# Shaping a nanobody against a DUF3244 domain

The site on this DUF3244 domain-containing protein from Bacteroidota posed a problem of mixed chemistry. Leucine, methionine and isoleucine side chains lay among backbone groups, hydroxyls and aspartates, spread over loops, strands and a helix. A nanobody had to cover the hydrophobic parts without stranding the polar groups between them.

Target sequence: MKKLALVLGLFFGSFAFAQTVNDIPIKDIDVDYVQVIGTSRGLSTKMNIRLDFGQETKSISFKNGLKIKDEKGTTIKFNSMIDALNFMSANGYEFQFAYTSKENDDDAIYYILKRKK

Starting nanobody sequence: QVQLVETGGGLVQPGGSLRLSCAASGFIFSLFMMGWARQVPGKGLEWVSYIRASGTTYYQDSVKGRFTISRDNAKSTVYLQMNSLKPEDTAVYYCATKRFSSSSGSFYFSWGQGTQVTVSS

A model of the two together, with the target as the first chain:
């Protein structure tokens, strides 16, 4: 009885009222550092922007990046690294530094963010 | 400041060859992709070929097997070897690299001034 009630409570309460990353409320992701990763393929300047909370890539759903949704369940897409930075700032993270390096077949920019307090 | 300077254009007969060079400065060349685009008279700008920092290459279908892109990181130079040239290859050829703007948070291309290639009898 207690185990079932706990599972149901977490399931319903977490889903309805928070910005989420792969259905996990951002406030429940208890990490001090996050990386914002911006890439563009080949001849395109269109940004593909993903967040890295240090999660392991163990399933197909994580191999294509994280699904970020607002409180209404609508997918959030970032148009630029600035959009992603503003989103994370609203979630209690602040920019530390940026860097670039070679990565696979894409051009890439990385922002390191640290949780406030 | 990023600078890209193309050389090696000219007049050549059909079936001939040219080698274009693009000397780059103002950035760490080995970390960035390099590409060639061309402006064909009466048409828009089209991509011809690019080479990633890793060395992986891409070619548009109309030039595969005839053109070869390469890079020399020690000289900060990208090349386009153009063989079996056809009149439809006549264009201004531009060198490009993909850059990141920290102020916009977005990628953009930096371009050279171009070099004319004319394939004609």
């Amino acid at each position: 009885m207690k185990k079932l009630a706990l599972v149901l409570g977490l399931f319903f309460g977490s889903f309805a009222f928070a910005q989420t990353v792969n259905d996990i409320p951002i406030k429940d992701i208890d990490v001090d550092y996050v990386q914002v990763i911006g890439t563009s393929r080949g001849l395109s300047t269109k940004m593909n922007i993903r967040l890295d909370f240090g999660q392991e890539t163990k399933s197909i759903s994580f191999k294509n990046g994280l699904k970020i949704k607002d409180e209404k369940g609508t997918t959030i897409k970032f148009n630029s690294m600035i959009d992603a930075l503003n989103f994370m700032s609203a979630n209690g993270y602040e920019f530390q530094f940026a860097y670039t390096s070679k990565e696979n077949d894409d051009d890439a920019i990385y922002y390191i963010l640290k949780r406030k307090k | 400041q990023v600078q890209l300077v193309e050389t090696g254009g000219g007049l050549v007969q059909p079936g001939g060859s040219l080698r274009l060079s693009c000397a780059a400065s103002g950035f760490i060349f080995s970390l960035f992709m390099m590409g060639w685009a061309r402006q064909v008279p009466g048409k828009g700008l089209e991509w011809v070929s690019y080479i990633r920092a890793s060395g992986t290459t891409y070619y548009q279908d109309s030039v595969k097997g005839r053109f070869t892109i390469s890079r020399d990181n020690a000289k900060s130079t990208v090349y386009l070897q153009m063989n079996s040239l056809k009149p439809e290859d006549t264009a201004v050829y531009y060198c490009a690299t993909k850059r990141f703007s920290s102020s916009s948070g977005s990628f953009y291309f930096s371009w050279g001034q171009g070099t004319q290639v004319t394939v004609s009898s």

All structures and binding changes described here were computed, and none was measured at the bench. Numbering runs sequentially along each chain rather than following an antibody scheme. Each trial altered the nanobody and was compared with the working design, the best one up to that point.

## Trial 1: F107V

F107V, in CDR3, was predicted to be deleterious. The phenylalanine had rested against target S40, T45, M47, D107, A108 and I109, whereas the valine variant could not be placed reliably. A short, branched side chain probably could not span so broad a surface.

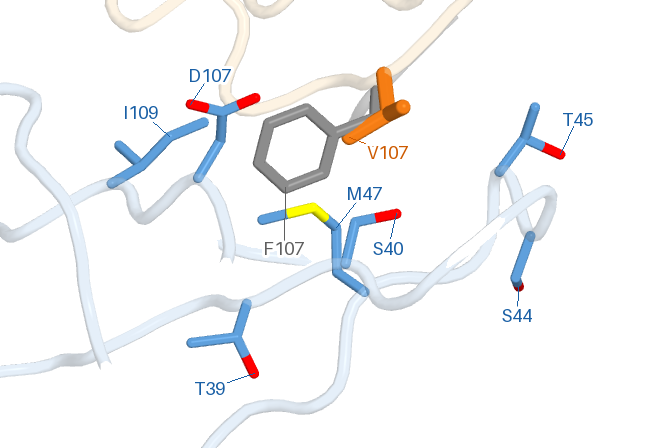
F107V near target S40, T45, M47 and I109, with the old side chain in gray, the new in orange and target residues in blue. Only one of the repeated predictions is pictured each time, with dashes for its possible hydrogen bonds; some don't hold up in repeat predictions, and the text doesn't count them.

## Trial 2: S104T

The CDR3 change S104T was predicted to be neutral. Serine and threonine both only grazed target S80 and I82, leaving the added methyl little to cover. Elsewhere, binder K98 lost its salt bridge to target D107, while binder L31 gained a backbone hydrogen bond to target K102. Serine was kept.

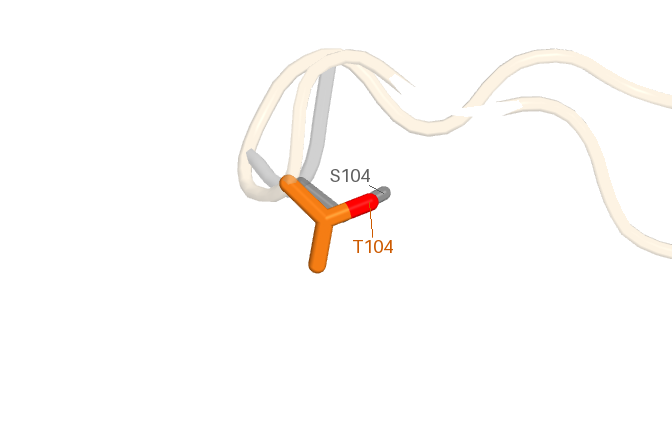
S104T, with no target residue close enough to be drawn.

## Trial 3: M33I

In CDR1, M33I was predicted to be beneficial. Methionine had only brushed target G42, L43 and D107, but isoleucine packed against G42 and L43. Its compact, less flexible shape probably suited this nonpolar loop segment. Binder T56 also gained a hydrogen bond to target D105. The change entered the working design.

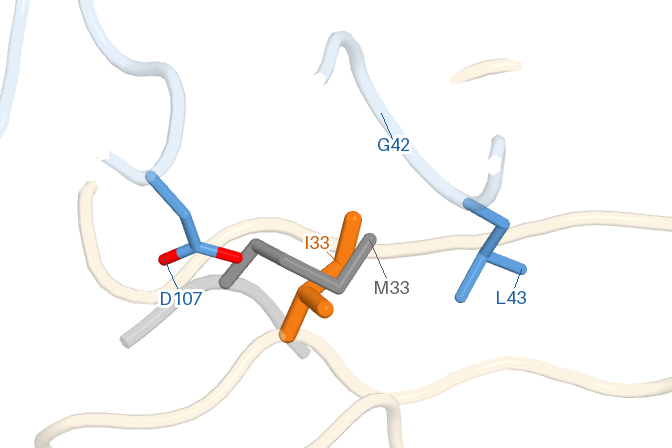
M33I beside target G42, L43 and D107.

## Trial 4: S54I

A strongly deleterious effect was predicted for S54I in CDR2. Serine had formed a hydrogen bond with target D105, and the variant had no dependable pose. Isoleucine cannot donate that bond, and it may have crowded the carboxylate with hydrocarbon.

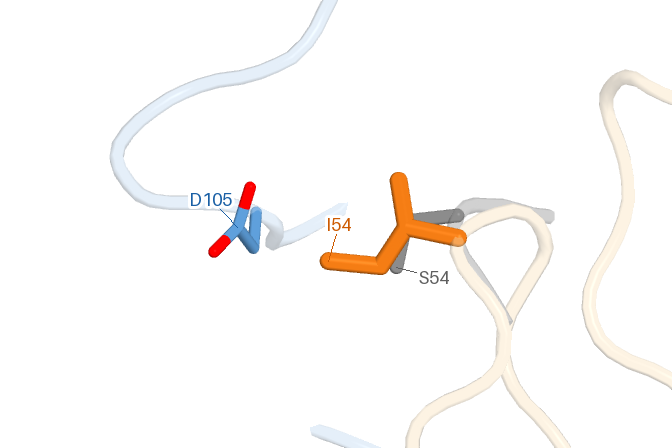
S54I beside target D105.

## Trial 5: S104T

Tried with I33 in place, S104T was again predicted to be neutral. A glancing approach to target S80 and I82 became a backbone hydrogen bond to S80. Such a bond needs no particular side chain, and serine stayed.

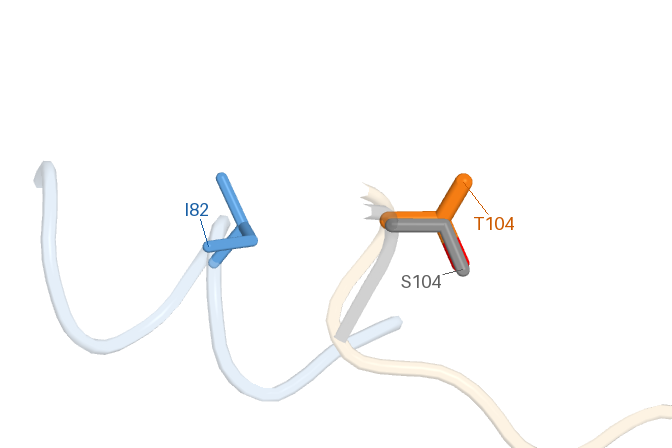
S104T near target I82.

## Trial 6: T56I + S103D + S104N

Together, T56I + S103D + S104N were predicted to be deleterious. In CDR2, isoleucine gave up the threonine's hydrogen bond to target D105. In CDR3, the new aspartate remained barely in reach of target I82, as did the asparagine of S80 and I82. The lost hydroxyl was a plausible cause, but the trial did not separate the changes.

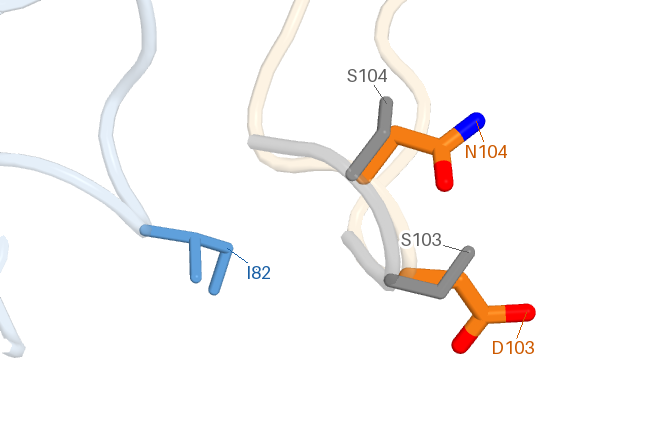
S103D and S104N near target I82.

## Trial 7: K98T

K98T, in CDR3, was predicted to be neutral. Lysine had made hydrogen bonds to target S40 and the backbone of G42 and S44, plus a salt bridge to D107. Threonine simply packed against target L43 and S44, and binder F109 gained contact with S44. This packing may have offset the lost bonds, especially since burying a charge carries its own cost. Lysine was retained.

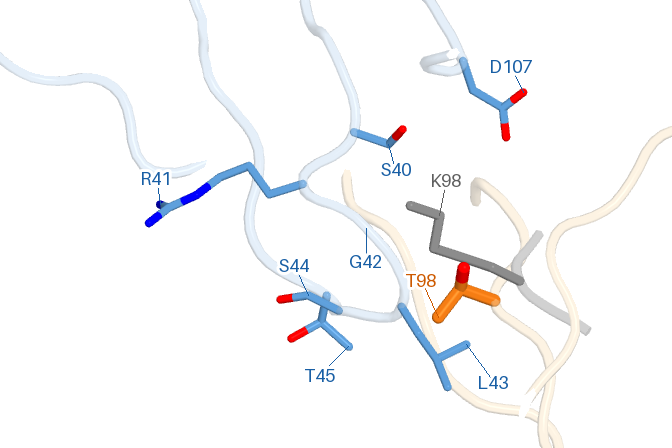
K98T beside target residues S40 through T45 and D107.

## Trial 8: K98E

K98E was predicted to be severely deleterious. No trustworthy pose emerged to replace the lysine's polar network. Glutamate would have faced target D107 and backbone carbonyl oxygens, all poor neighbours for an acid. Since threonine had been tolerated, repulsion was a likelier explanation than the missing positive charge.

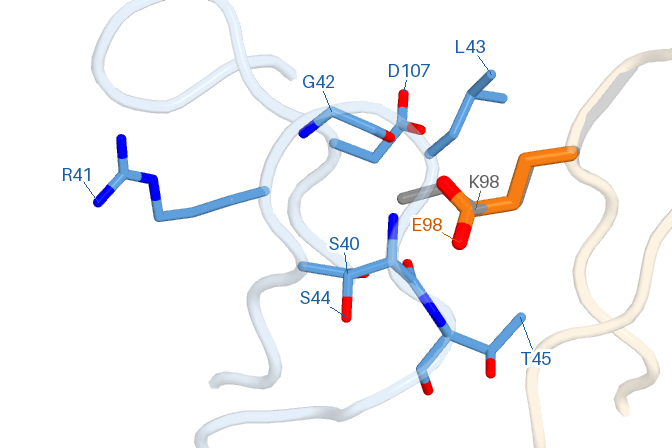
K98E laid onto the earlier design's pose, beside target S40 through T45 and D107.

## Trial 9: G35Y

The prediction for G35Y in CDR1 was strongly deleterious. Glycine had scarcely reached target L43, whereas tyrosine packed against it and formed a hydrogen bond to the G42 backbone. However, binder I33 lost contact with both residues, and binder K98 with L43. The ring apparently gained its contacts by displacing better ones.

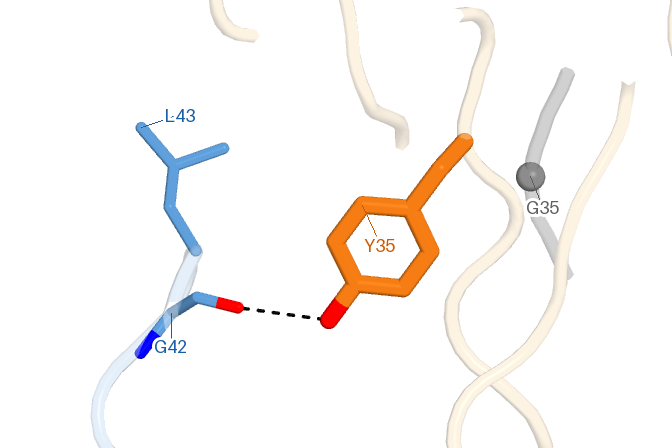
G35Y beside target G42 and L43.

## Trial 10: I33Y

I33Y was also predicted to be highly deleterious. Isoleucine had fitted against target G42 and L43, but with tyrosine the binding arrangement became uncertain. Taken with the methionine result, this suggested a space suited to a compact aliphatic group and too tight for a ring.

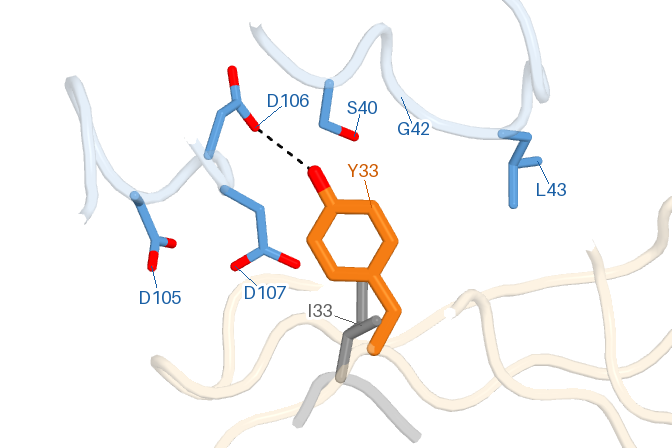
I33Y near target G42, L43 and D105 through D107.

## Trial 11: Y50W + R52I + S54I

The CDR2 combination Y50W + R52I + S54I was predicted to be strongly deleterious. Tryptophan kept contact with target L43 but lost G42. I52 still touched target D105, but lacked the arginine's hydrogen bond to that residue's backbone and its salt bridge to D106. I54 made no consistent contact, and binder T56 lost its bond to D105. S54I had fared badly alone and may have accounted for much of the loss.

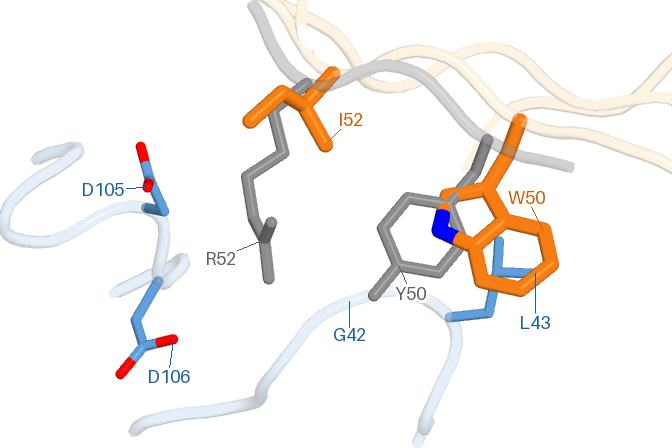
Y50W and R52I near target G42, L43, D105 and D106.

## Trial 12: R52H

R52H was predicted to be beneficial. Histidine kept the packing against target D105 while giving up the backbone hydrogen bond and the D106 salt bridge. Meanwhile, binder W47 and K98 gained hydrogen bonds to the backbone of target L43 and S40, respectively, and binder F109 reached target S44. The shorter residue may have let the nanobody settle better onto that loop. H52 was carried forward.

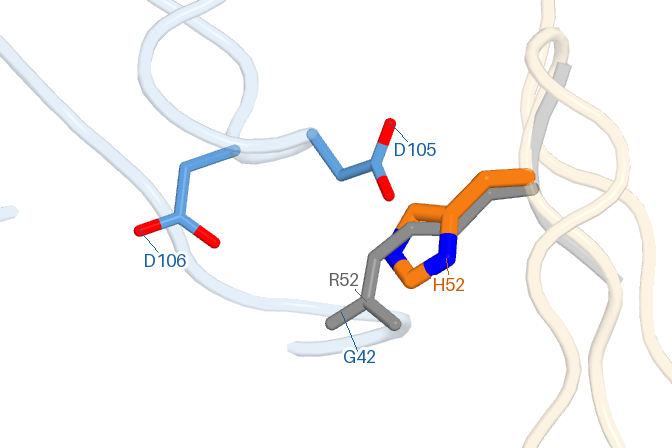
R52H near target G42, D105 and D106.

## Trial 13: F100Y + S102A + F109I

In CDR3, F100Y + S102A + F109I were jointly predicted to be beneficial. Y100 lost contact with target M47, kept M81 and I109, and added a hydrogen bond to Y111. A102, like serine, only skimmed target I82 and Y111. Binder I109 held target L43 and T45 but released S44. The tyrosine hydroxyl offered an appealing explanation, although its contribution was not isolated. All three changes joined the working design.

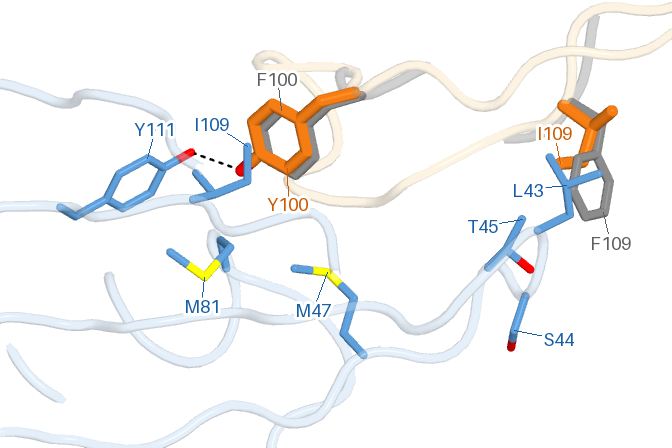
F100Y and F109I among target L43, T45, M81, I109 and Y111.

## Trial 14: S106L

A neutral effect was predicted for S106L in CDR3. Serine had lain at the fringe of target M47, N79 and S80, and leucine packed against S80. Covering a small polar residue probably offered little hydrophobic reward, and the change was dropped.

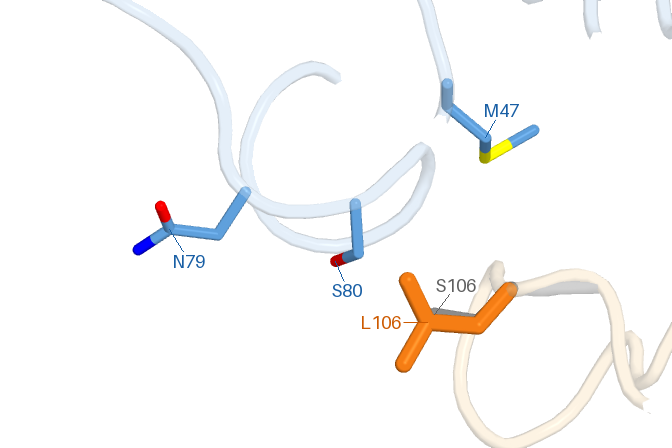
S106L near target M47, N79 and S80.

## Trial 15: Y50L

Y50L was likewise predicted to be neutral. Leucine preserved the tyrosine's contact with target L43 but not with G42. Nonpolar cover for L43 thus seemed sufficient without an aromatic ring. Tyrosine remained in the working design.

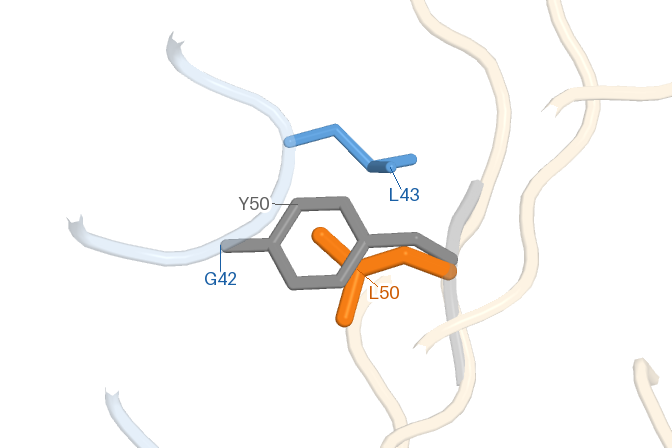
Y50L beside target G42 and L43.

## Trial 16: S104T

On this background, too, S104T was predicted to be neutral. By now serine itself made the backbone hydrogen bond to target S80, and threonine merely preserved it. The change was not adopted.

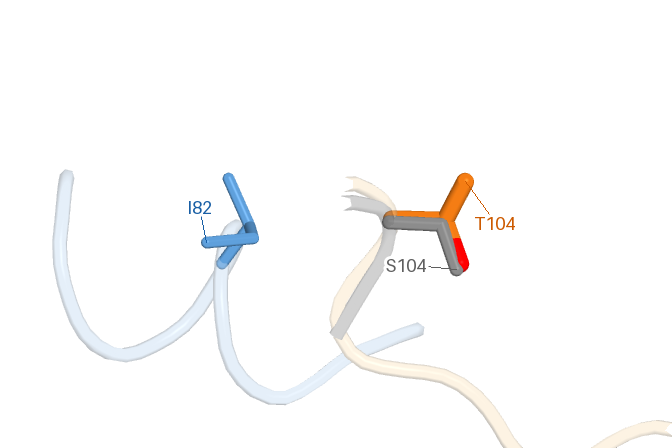
S104T shown with target I82.

## Trial 17: G105A

G105A, in CDR3, was predicted to be strongly deleterious. Glycine had formed a backbone-to-backbone hydrogen bond with target M81, whereas alanine only grazed target M47, M81 and Y111. Binder Y100 also lost its hold on M81 and Y111. The methyl probably blocked close approach or disfavored a loop shape open to glycine.

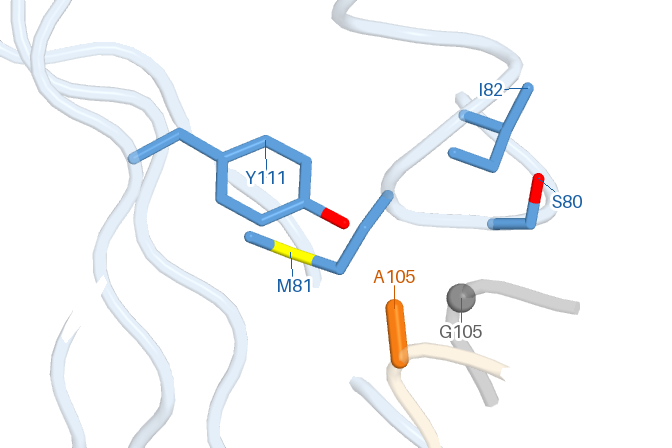
G105A near target S80, M81, I82 and Y111.

## Trial 18: Y100R

For Y100R, the predicted effect was severely deleterious. Arginine still touched target I109 but lost the packing on M81 and the hydrogen bond to Y111. The bond between binder G105 and target M81 also disappeared. A flexible, charged side chain seemed a poor substitute on a hydrophobic patch that had accepted both phenylalanine and tyrosine.

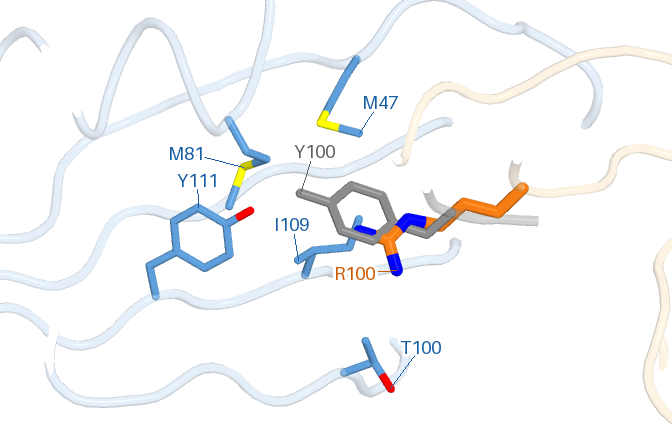
Y100R near target M47, M81, I109 and Y111.

## Trial 19: L31A

L31A, in CDR1, was predicted to be neutral. Both residues made a backbone hydrogen bond to target K102, suggesting that the side chain mattered little. Leucine was kept.

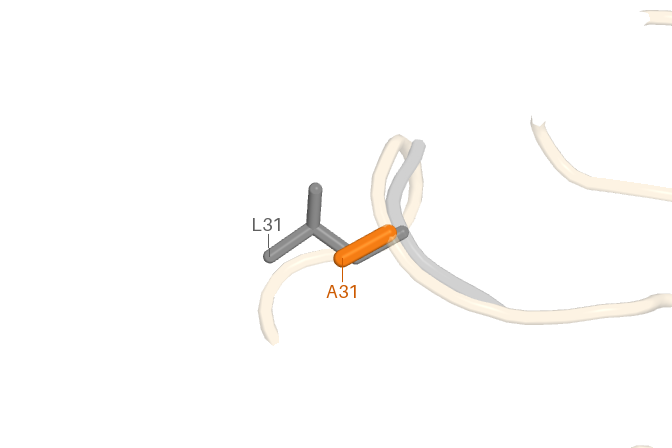
L31A, with no target residue near enough to be drawn.

## The resulting design

The best design was the one reached in trial 13, carrying M33I + R52H + F100Y + S102A + F109I. It was predicted to be a large improvement on the start, and its interface was modelled with confidence.

Final nanobody sequence: QVQLVETGGGLVQPGGSLRLSCAASGFIFSLFIMGWARQVPGKGLEWVSYIHASGTTYYQDSVKGRFTISRDNAKSTVYLQMNSLKPEDTAVYYCATKRYSASSGSFYISWGQGTQVTVSS

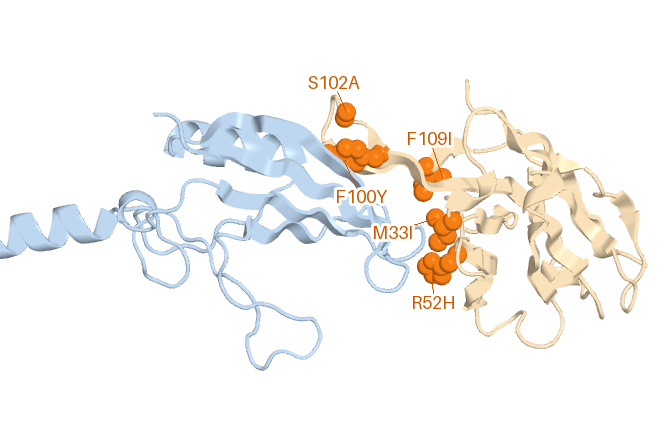
The final complex, with the target in pale blue, the nanobody in pale orange and the changed side chains as orange spheres.

## What the target asks of a binder

Around target G42 and L43, the predictions favored close nonpolar packing from binder I33, W47, Y50 and I109. Position 33 did best with a compact branched residue and position 35 with glycine, while tyrosine at either was costly. Position 50 accepted tyrosine or leucine.

Across target M47, M81 and I109, they favored aromatic rings, with phenylalanine at binder position 107 and tyrosine or phenylalanine at 100. Glycine at binder position 105 preserved the backbone pairing with target M81.

Near the target's aspartates, they favored polar partners but did not demand salt bridges. Binder H52, S54 and T56 all made hydrogen bonds with target D105 in the final model, and position 98, facing target D107, accepted lysine or threonine. Binder positions 31, 104 and 106 tolerated the single changes tried. The changes to avoid, by prediction, were an acid at 98, isoleucine in place of the hydroxyl at 54, arginine at 100, a much smaller residue at 107, and even a methyl at 105.